Student: The target is bacterial aspartate 1-decarboxylase, the enzyme that makes beta-alanine. Its sequence is: MFRKVLHSKIHQAVVTEARPDYQGSLTIDANLLDQCGMRAHDAILVANCETGARFETYIFSGDRGSGVIGVNGAAAHLAKPGHRIIIIHWAYLDAKEAESHTPSVLLMNSDNTIREIVHHDLDRV

The binder is a nanobody, and its starting sequence is: QVQLQESGGGLVQAGGSLRLSCAASGNISSINFMGWYRQAPGKEREFVAGIYGRLIVYADSVKGRFTISRDNAKNTVYLQMNSLKPEDTAVYYCAARREGSLDNYWGQGTQVTVSS

The two are predicted to dock like this:
């Protein structure tokens, strides 16, 4: 049996651009992708901290070190420049893999640099 | 506790320019976002431009016409508004946020009116 589990998360990144006429996706600074094991075209869930909206999309790689977080296509109606978002990346693991899996979470500074990388979910209440 | 004081609003004809200023005072050592929002009558407050440390972000509607800048020595952020349109008419609010916070500190607002 495969379980859908958190693989990694980018916590509270700032949206830097919106391109409503572009292909639907989320552009993410490639340095962030490298640090949390996300790859171009992986599926993600995005949660908007300002509005509560949630939507699924897939990753485009952005310029390394730029701090870019770009909402493209229809997603531009659900998050705007200046909004803070949570980017959630899933994995499908068998029971054995899931027992040894430790999710990576990037805690972001508001300039889209990494403040801290933690290896468990810090969103627990 | 952070206090924000806006200035520079006023009445201007379409195509004109204004420069807004926002001075921050109080306990500002952990402030790493400063920026501008605006609220037109009957509309929700919307983001205009902001400085997030090294990062500068503009709303699509103002990109290319507005320029945000910061004087760290004065703890002041500026909004240069060029090629103003009647649609830019709004109360402009300065905002500041601490690293890790979800909540903004807000200024009192300054009125910008662009006549056709």
């Amino acid at each position: 049996m495969f379980r859908k589990v958190l693989h990694s998360k980018i916590h509270q990144a700032v949206v830097t651009e919106a391109r409503p006429d572009y292909q639907g996706s989320l552009t993410i600074d490639a340095n962030l992708l490298d640090q949390c094991g996300m790859r171009a075209h992986d599926a993600i869930l995005v949660a908007n901290c300002e509005t509560g909206a949630r939507f699924e999309t897939y990753i485009f790689s952005g310029d390394r070190g730029s701090g870019v977080i770009g909402v493209n296509g229809a997603a531009a109606h659900l998050a705007k420049p200046g909004h803070r978002i949570i980017i959630i990346h899933w994995a499908y693991l068998d029971a054995k893999e899931a027992e040894s899996h430790t999710p990576s979470v990037l805690l972001m500074n508001s300039d889209n640099t990494i403040r801290e990388i933690v290896h468990h979910d810090l969103d627990r209440v | 506790q952070v206090q924000l004081q806006e200035s520079g609003g006023g009445l201007v004809q379409a195509g004109g320019s204004l420069r807004l200023s926002c001075a921050a005072s109080g306990n500002i050592s952990s402030i790493n976002f400063m920026g501008w929002y605006r609220q037109a009558p009957g509309k929700e407050r919307e983001f205009v431009a902001g400085i997030y440390g090294r990062l500068i972000v503009y709303a699509d509607s103002v990109k290319g016409r507005f320029t945000i800048s910061r004087d760290n020595a004065k703890n002041t952020v500026y909004l240069q508004m060029n090629s103003l349109k009647p649609e830019d008419t709004a109360v402009y609010y300065c905002a500041a946020r601490r690293e890790g916070s979800l909540d903004n500190y807000w200024g009192q607002g300054t009125q910008v009116t662009v006549s056709s």

Where does it sit on the target?

Tutor: With each chain numbered sequentially, the site covers target strand residues such as Q12, V14, G82 and R84, and loops bearing T16, G65, P81 and N109 to T113. All structures and binding changes here come from computational prediction rather than laboratory measurement.

On the binder, framework F47 rests on target P81 and G82, and N32 in CDR1 hydrogen-bonds to target S110. CDR2 contributes Y52, R54, L55 and V57, while CDR3 reaches target R84 and S110. Each variant is built on the best design so far, called the parent, and compared with it.

Student: What does the binder mutation E99W do?

Tutor: E99W is expected to reduce affinity. The CDR3 glutamate hydrogen-bonds to both the side chain and the backbone of target S110, and with tryptophan the binder has no reliable predicted placement. The bulky ring probably cannot replace those polar contacts. The starting design stays the parent.

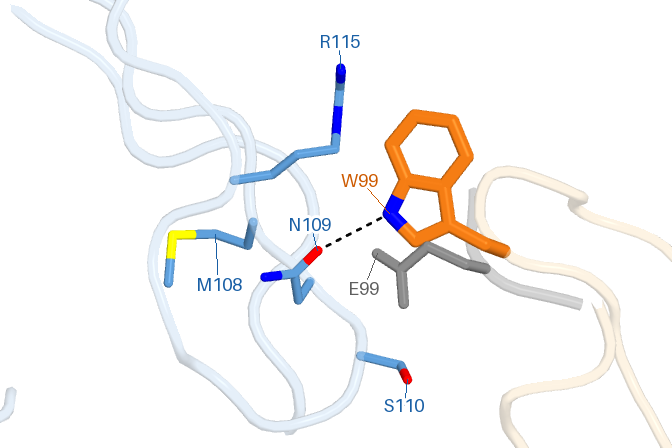
E99W near target M108, N109, S110 and R115, with the old side chain gray, the new one orange and target residues blue. Here and below, any dashes link polar atoms that lie close in one sampled model; some don't hold up in repeat predictions, and the text doesn't count them.

Student: And L102D, also in CDR3?

Tutor: L102D is expected to enhance affinity, and it is carried forward. Leucine only grazes target Q12 and R84, whereas aspartate forms a salt bridge with R84. An acid seems to suit this polar, positive patch, even though binder R54 stops packing against target T113.

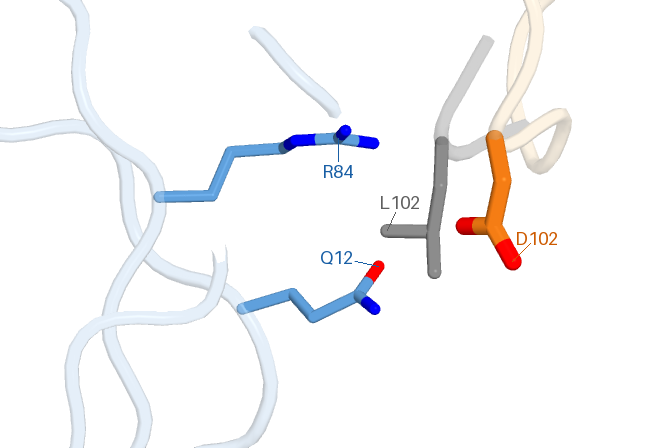
L102D beside target Q12 and R84.

Student: What happens with Y58I?

Tutor: Y58I is expected to reduce affinity, so tyrosine stays. Either residue at this CDR2 position makes only marginal contact with target P81, and the contacts do not explain the difference.

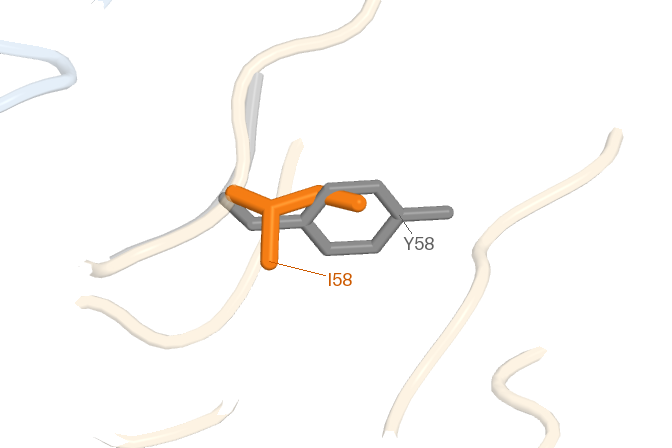
Y58I, with no target residue near enough to be drawn.

Student: How about Y52F?

Tutor: This mutation is expected to enhance affinity greatly, and it joins L102D in the parent. Only the hydroxyl is removed, and both rings lie against target V14 and S110. Elsewhere, binder R97 gains packing with target R84, and binder E99 with target S110, while binder N32 loses its hydrogen bond and binder D102 its salt bridge. A plain nonpolar ring may let the interface settle more snugly.

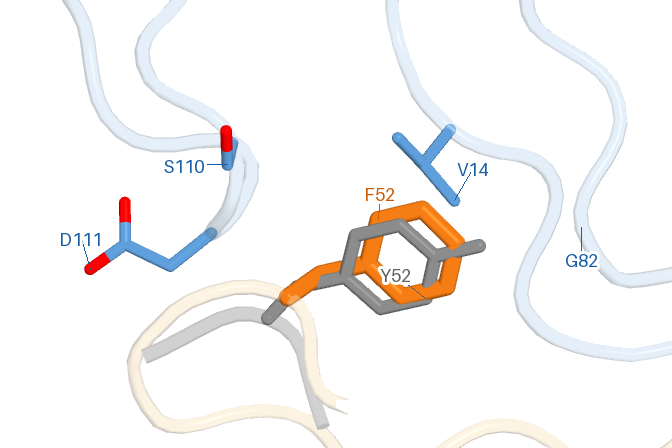
Y52F among target V14, G82, S110 and D111.

Student: What does F33S do in CDR1?

Tutor: Reduced affinity is expected, and F33S is dropped. Phenylalanine just brushes target S110, while serine hydrogen-bonds to it, as does binder N32 once more. However, binder R97 and E99 lose their recently gained packing, which the added hydrogen bonds apparently do not repay.

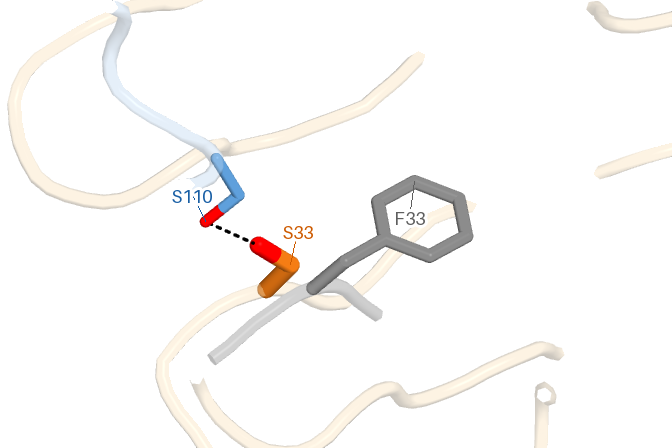
F33S next to target S110.

Student: And histidine at position 99?

Tutor: E99H is expected to reduce affinity sharply. Histidine keeps the packing against target N109 and adds packing and a hydrogen bond with target R115, but gives up glutamate's contacts with target S110. Together with the tryptophan result, this suggests that the carboxylate's hold on S110 is what matters.

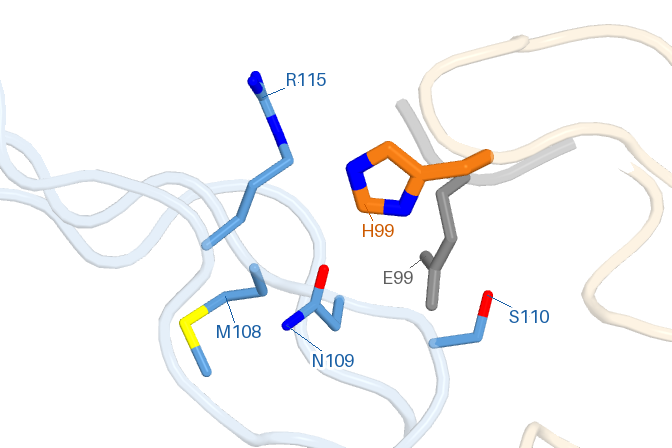
E99H with target M108, N109, S110 and R115.

Student: What about reversing a charge with R54D?

Tutor: A large reduction in affinity is expected for R54D. In the parent, this CDR2 arginine lies against target D111, forms a salt bridge with it and hydrogen-bonds to the backbone of target G65. The variant cannot be placed with confidence, plausibly because aspartate is too short, cannot donate that hydrogen bond and repels D111.

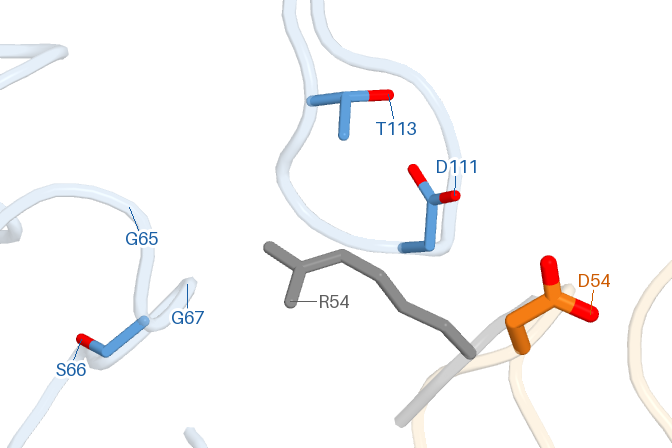
R54D near target G65, S66, G67, D111 and T113.

Student: How does R97K fare?

Tutor: R97K is expected to reduce affinity substantially. The CDR3 arginine packs against target R84 despite their like charges, while lysine keeps the nearby charge without the packing. Binder E99 loses packing with target S110, and binder D102 trades a backbone hydrogen bond to target R84 for a salt bridge. Flat guanidinium groups can stack on each other, which may be what lysine cannot imitate.

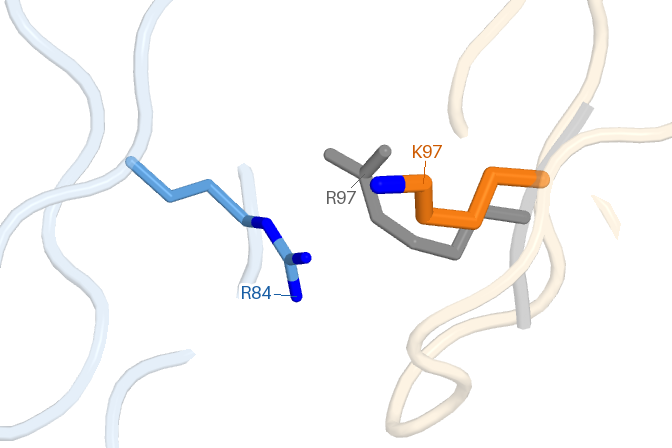
R97K beside target R84.

Student: And R97S, which removes that charge?

Tutor: It too is expected to reduce affinity greatly, so arginine stays. No dependable binding arrangement emerges with serine. Any relief from repulsion seems to be outweighed by losing the long side chain that meets target R84.

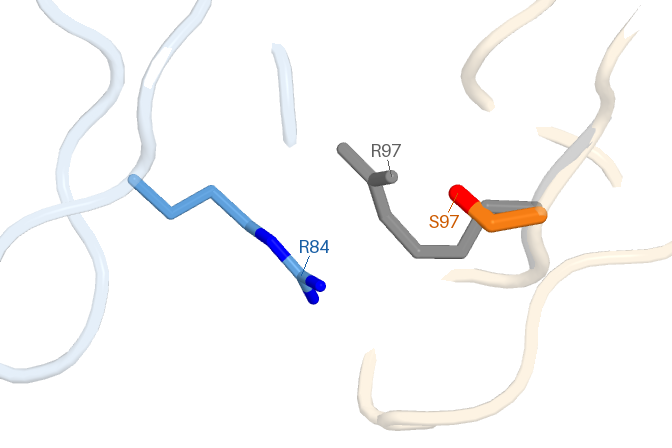
R97S laid onto the parent's pose, with target R84.

Student: What comes of G53A in CDR2?

Tutor: G53A is expected to reduce affinity by a wide margin. Glycine scarcely meets target S110 and D111, whereas alanine packs against D111. Binder D102 regains its salt bridge, but binder E99 loses packing with target S110. The methyl group may crowd the target loop, or CDR2 may need glycine's backbone freedom.

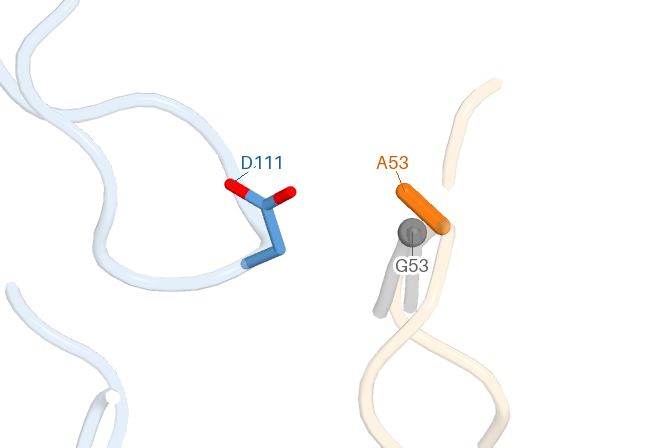
G53A next to target D111.

Student: And alanine one position along, R54A?

Tutor: Affinity is expected to be much reduced. Alanine hardly reaches target D111, so the salt bridge goes, along with the hydrogen bond to target G65. Binder L55 gains packing with target T16, and binder E99 loses it with target S110. Since a neutral residue also does poorly, the R54D result probably reflects the loss of arginine as well as any repulsion.

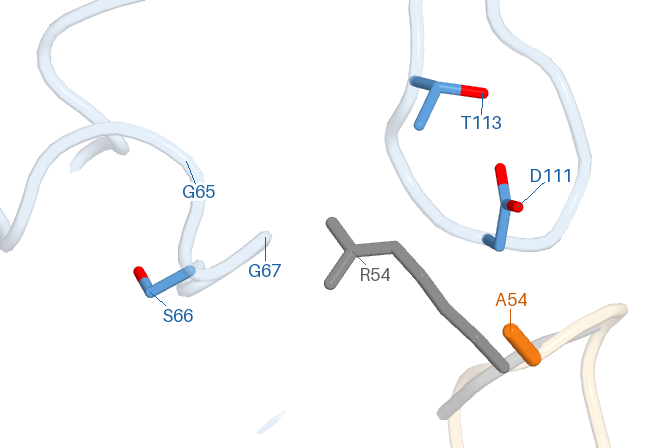
R54A near target G65, S66, G67, D111 and T113.

Student: What does F33M do?

Tutor: F33M is expected to reduce affinity. Phenylalanine's light touch on target S110 gives way to no consistent contact, and binder E99 again loses packing there. Serine and methionine share that loss, so the ring may help position neighbouring binder residues.

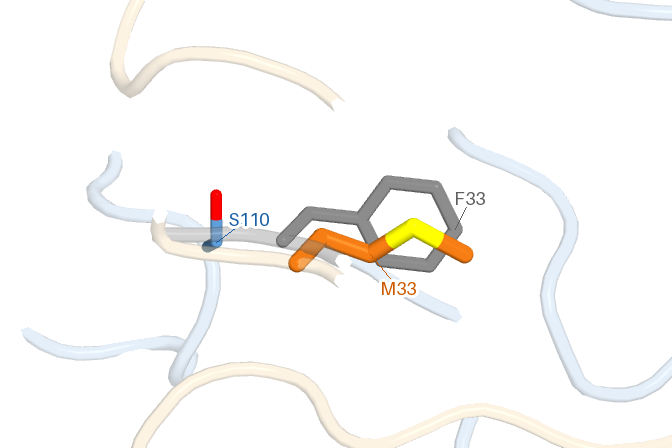
F33M beside target S110.

Student: How about V57L?

Tutor: The expectation for V57L is strongly reduced affinity. Valine in CDR2 sits against both target T16 and P81, but leucine keeps only T16, and binder L55 loses its packing with target N112. Both side chains are hydrophobic, so valine's compact, branched shape is the likely advantage.

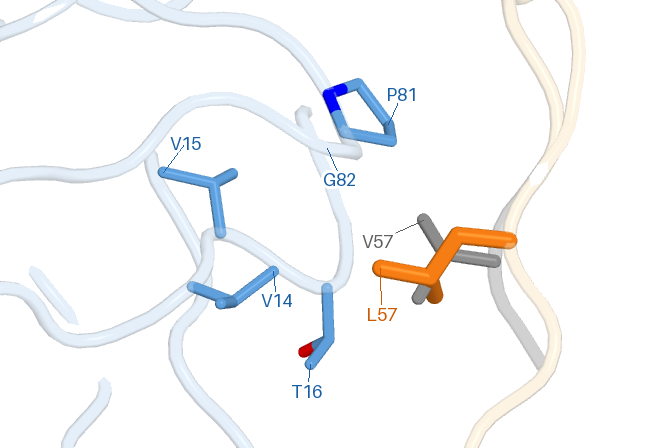
V57L among target V14, V15, T16, P81 and G82.

Student: What happens with D102Q?

Tutor: D102Q is expected to reduce affinity, and aspartate is retained. Both residues hydrogen-bond through their backbone to target R84, but only aspartate also bonds to target Q12. Its advantage over both leucine and glutamine suggests that a short acid fits here, even in a parent without the salt bridge.

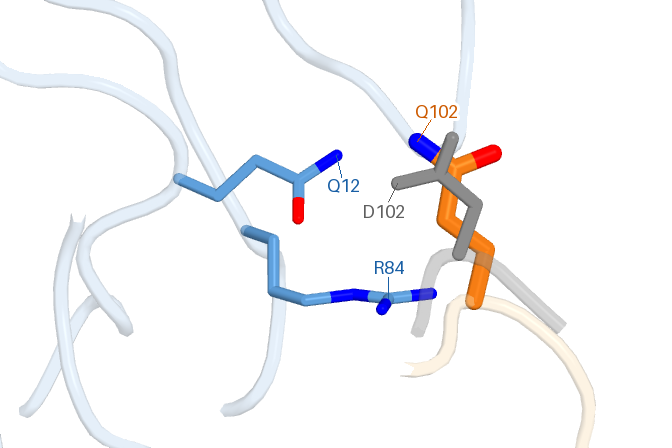
D102Q with target Q12 and R84.

Student: How does R97P fare?

Tutor: A steep reduction in affinity is expected for R97P. Arginine packs against target R84, but with proline the prediction settles on no trustworthy placement of the binder. Proline may distort CDR3, although lysine and serine also do badly here, which points to the loss of arginine itself as the shared cause.

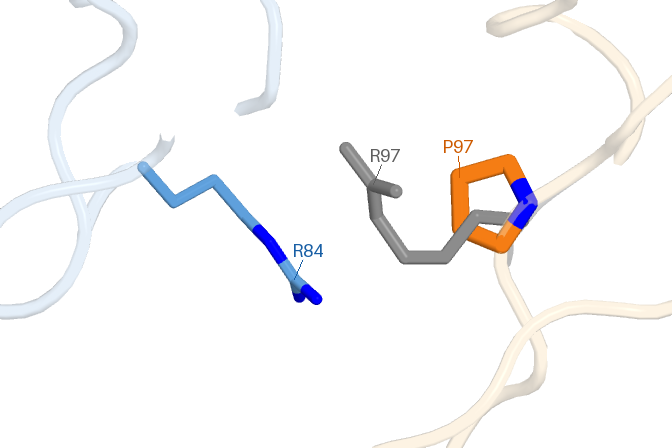
R97P laid onto the parent's pose, with target R84.

Student: And N32G in CDR1?

Tutor: N32G is expected to enhance affinity, and the parent now carries it with Y52F and L102D. The asparagine has already lost its hydrogen bond and only skims target S110, as glycine does. The contacts leave the gain unexplained, though glycine might let CDR1 adopt an easier conformation.

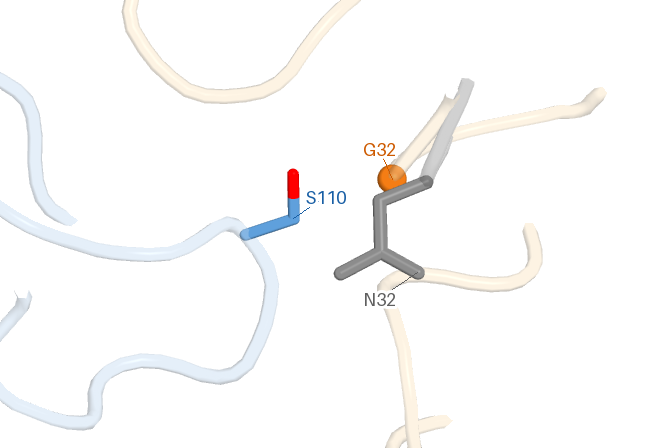
N32G near target S110.

Student: What does L55N do?

Tutor: This variant is expected to have reduced affinity, so leucine stays. Asparagine keeps the packing against target D111 and adds a hydrogen bond to its backbone. Neighbouring binder R54, however, loses its own packing there and its hydrogen bond to target G65. The new bond seems to come at the cost of more useful contacts.

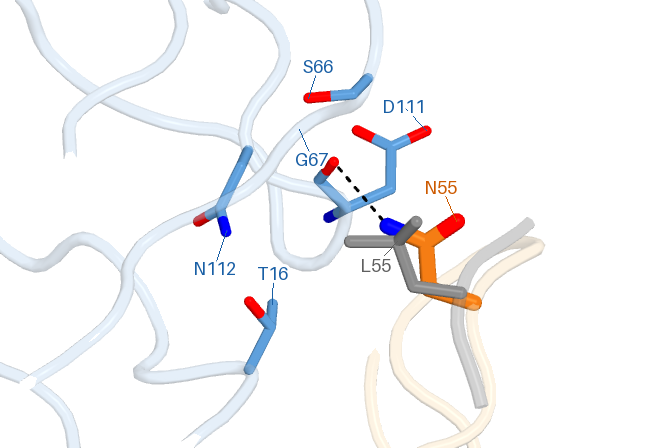
L55N among target T16, S66, G67, D111 and N112.

Student: And F52W?

Tutor: F52W is expected to reduce affinity severely. Phenylalanine fits against target V14 and S110, while the tryptophan variant's position on the target is uncertain. With tyrosine also trailing phenylalanine, this spot probably has little room for anything beyond a simple phenyl ring.

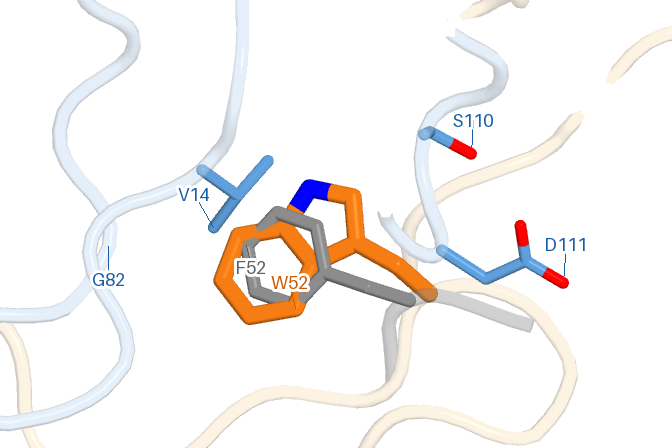
F52W among target V14, G82, S110 and D111.

Student: Which design comes out best overall?

Tutor: The best is N32G/Y52F/L102D, which has a confidently predicted interface and is expected to have greatly enhanced affinity over the start. Its sequence is: QVQLQESGGGLVQAGGSLRLSCAASGNISSIGFMGWYRQAPGKEREFVAGIFGRLIVYADSVKGRFTISRDNAKNTVYLQMNSLKPEDTAVYYCAARREGSDDNYWGQGTQVTVSS

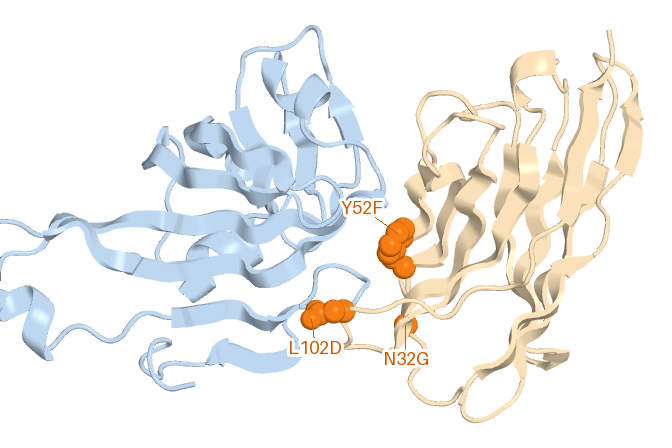
The whole final complex, with the target pale blue, the binder pale orange and the side chains that differ from the start as orange spheres.

Student: So what does this target want from a binder?

Tutor: The predictions favor a close fit around target S110 and D111. Binder E99 supplies a carboxylate to hydrogen-bond with the serine, and binder R54 a long positive side chain that pairs with the aspartate and reaches the backbone of target G65. The nonpolar contacts are best made by binder F52 on target V14 and S110, binder L55 on target D111, and compact binder V57 across target T16 and P81. Binder framework residues F47 and D60 also rest on P81, but no variant tests them.

Near target Q12 and R84, the predictions favor aspartate at binder position 102 and arginine at 97, despite the latter's like charge. They also prefer glycine at binder positions 32 and 53 and the aromatic F33 and Y58, although these make little direct contact.

They disfavor added bulk at binder positions 52, 53 and 57, rings at 99, and replacing either R54 or R97. They also count against gaining a hydrogen bond or salt bridge at the expense of the existing contacts around target S110 and D111.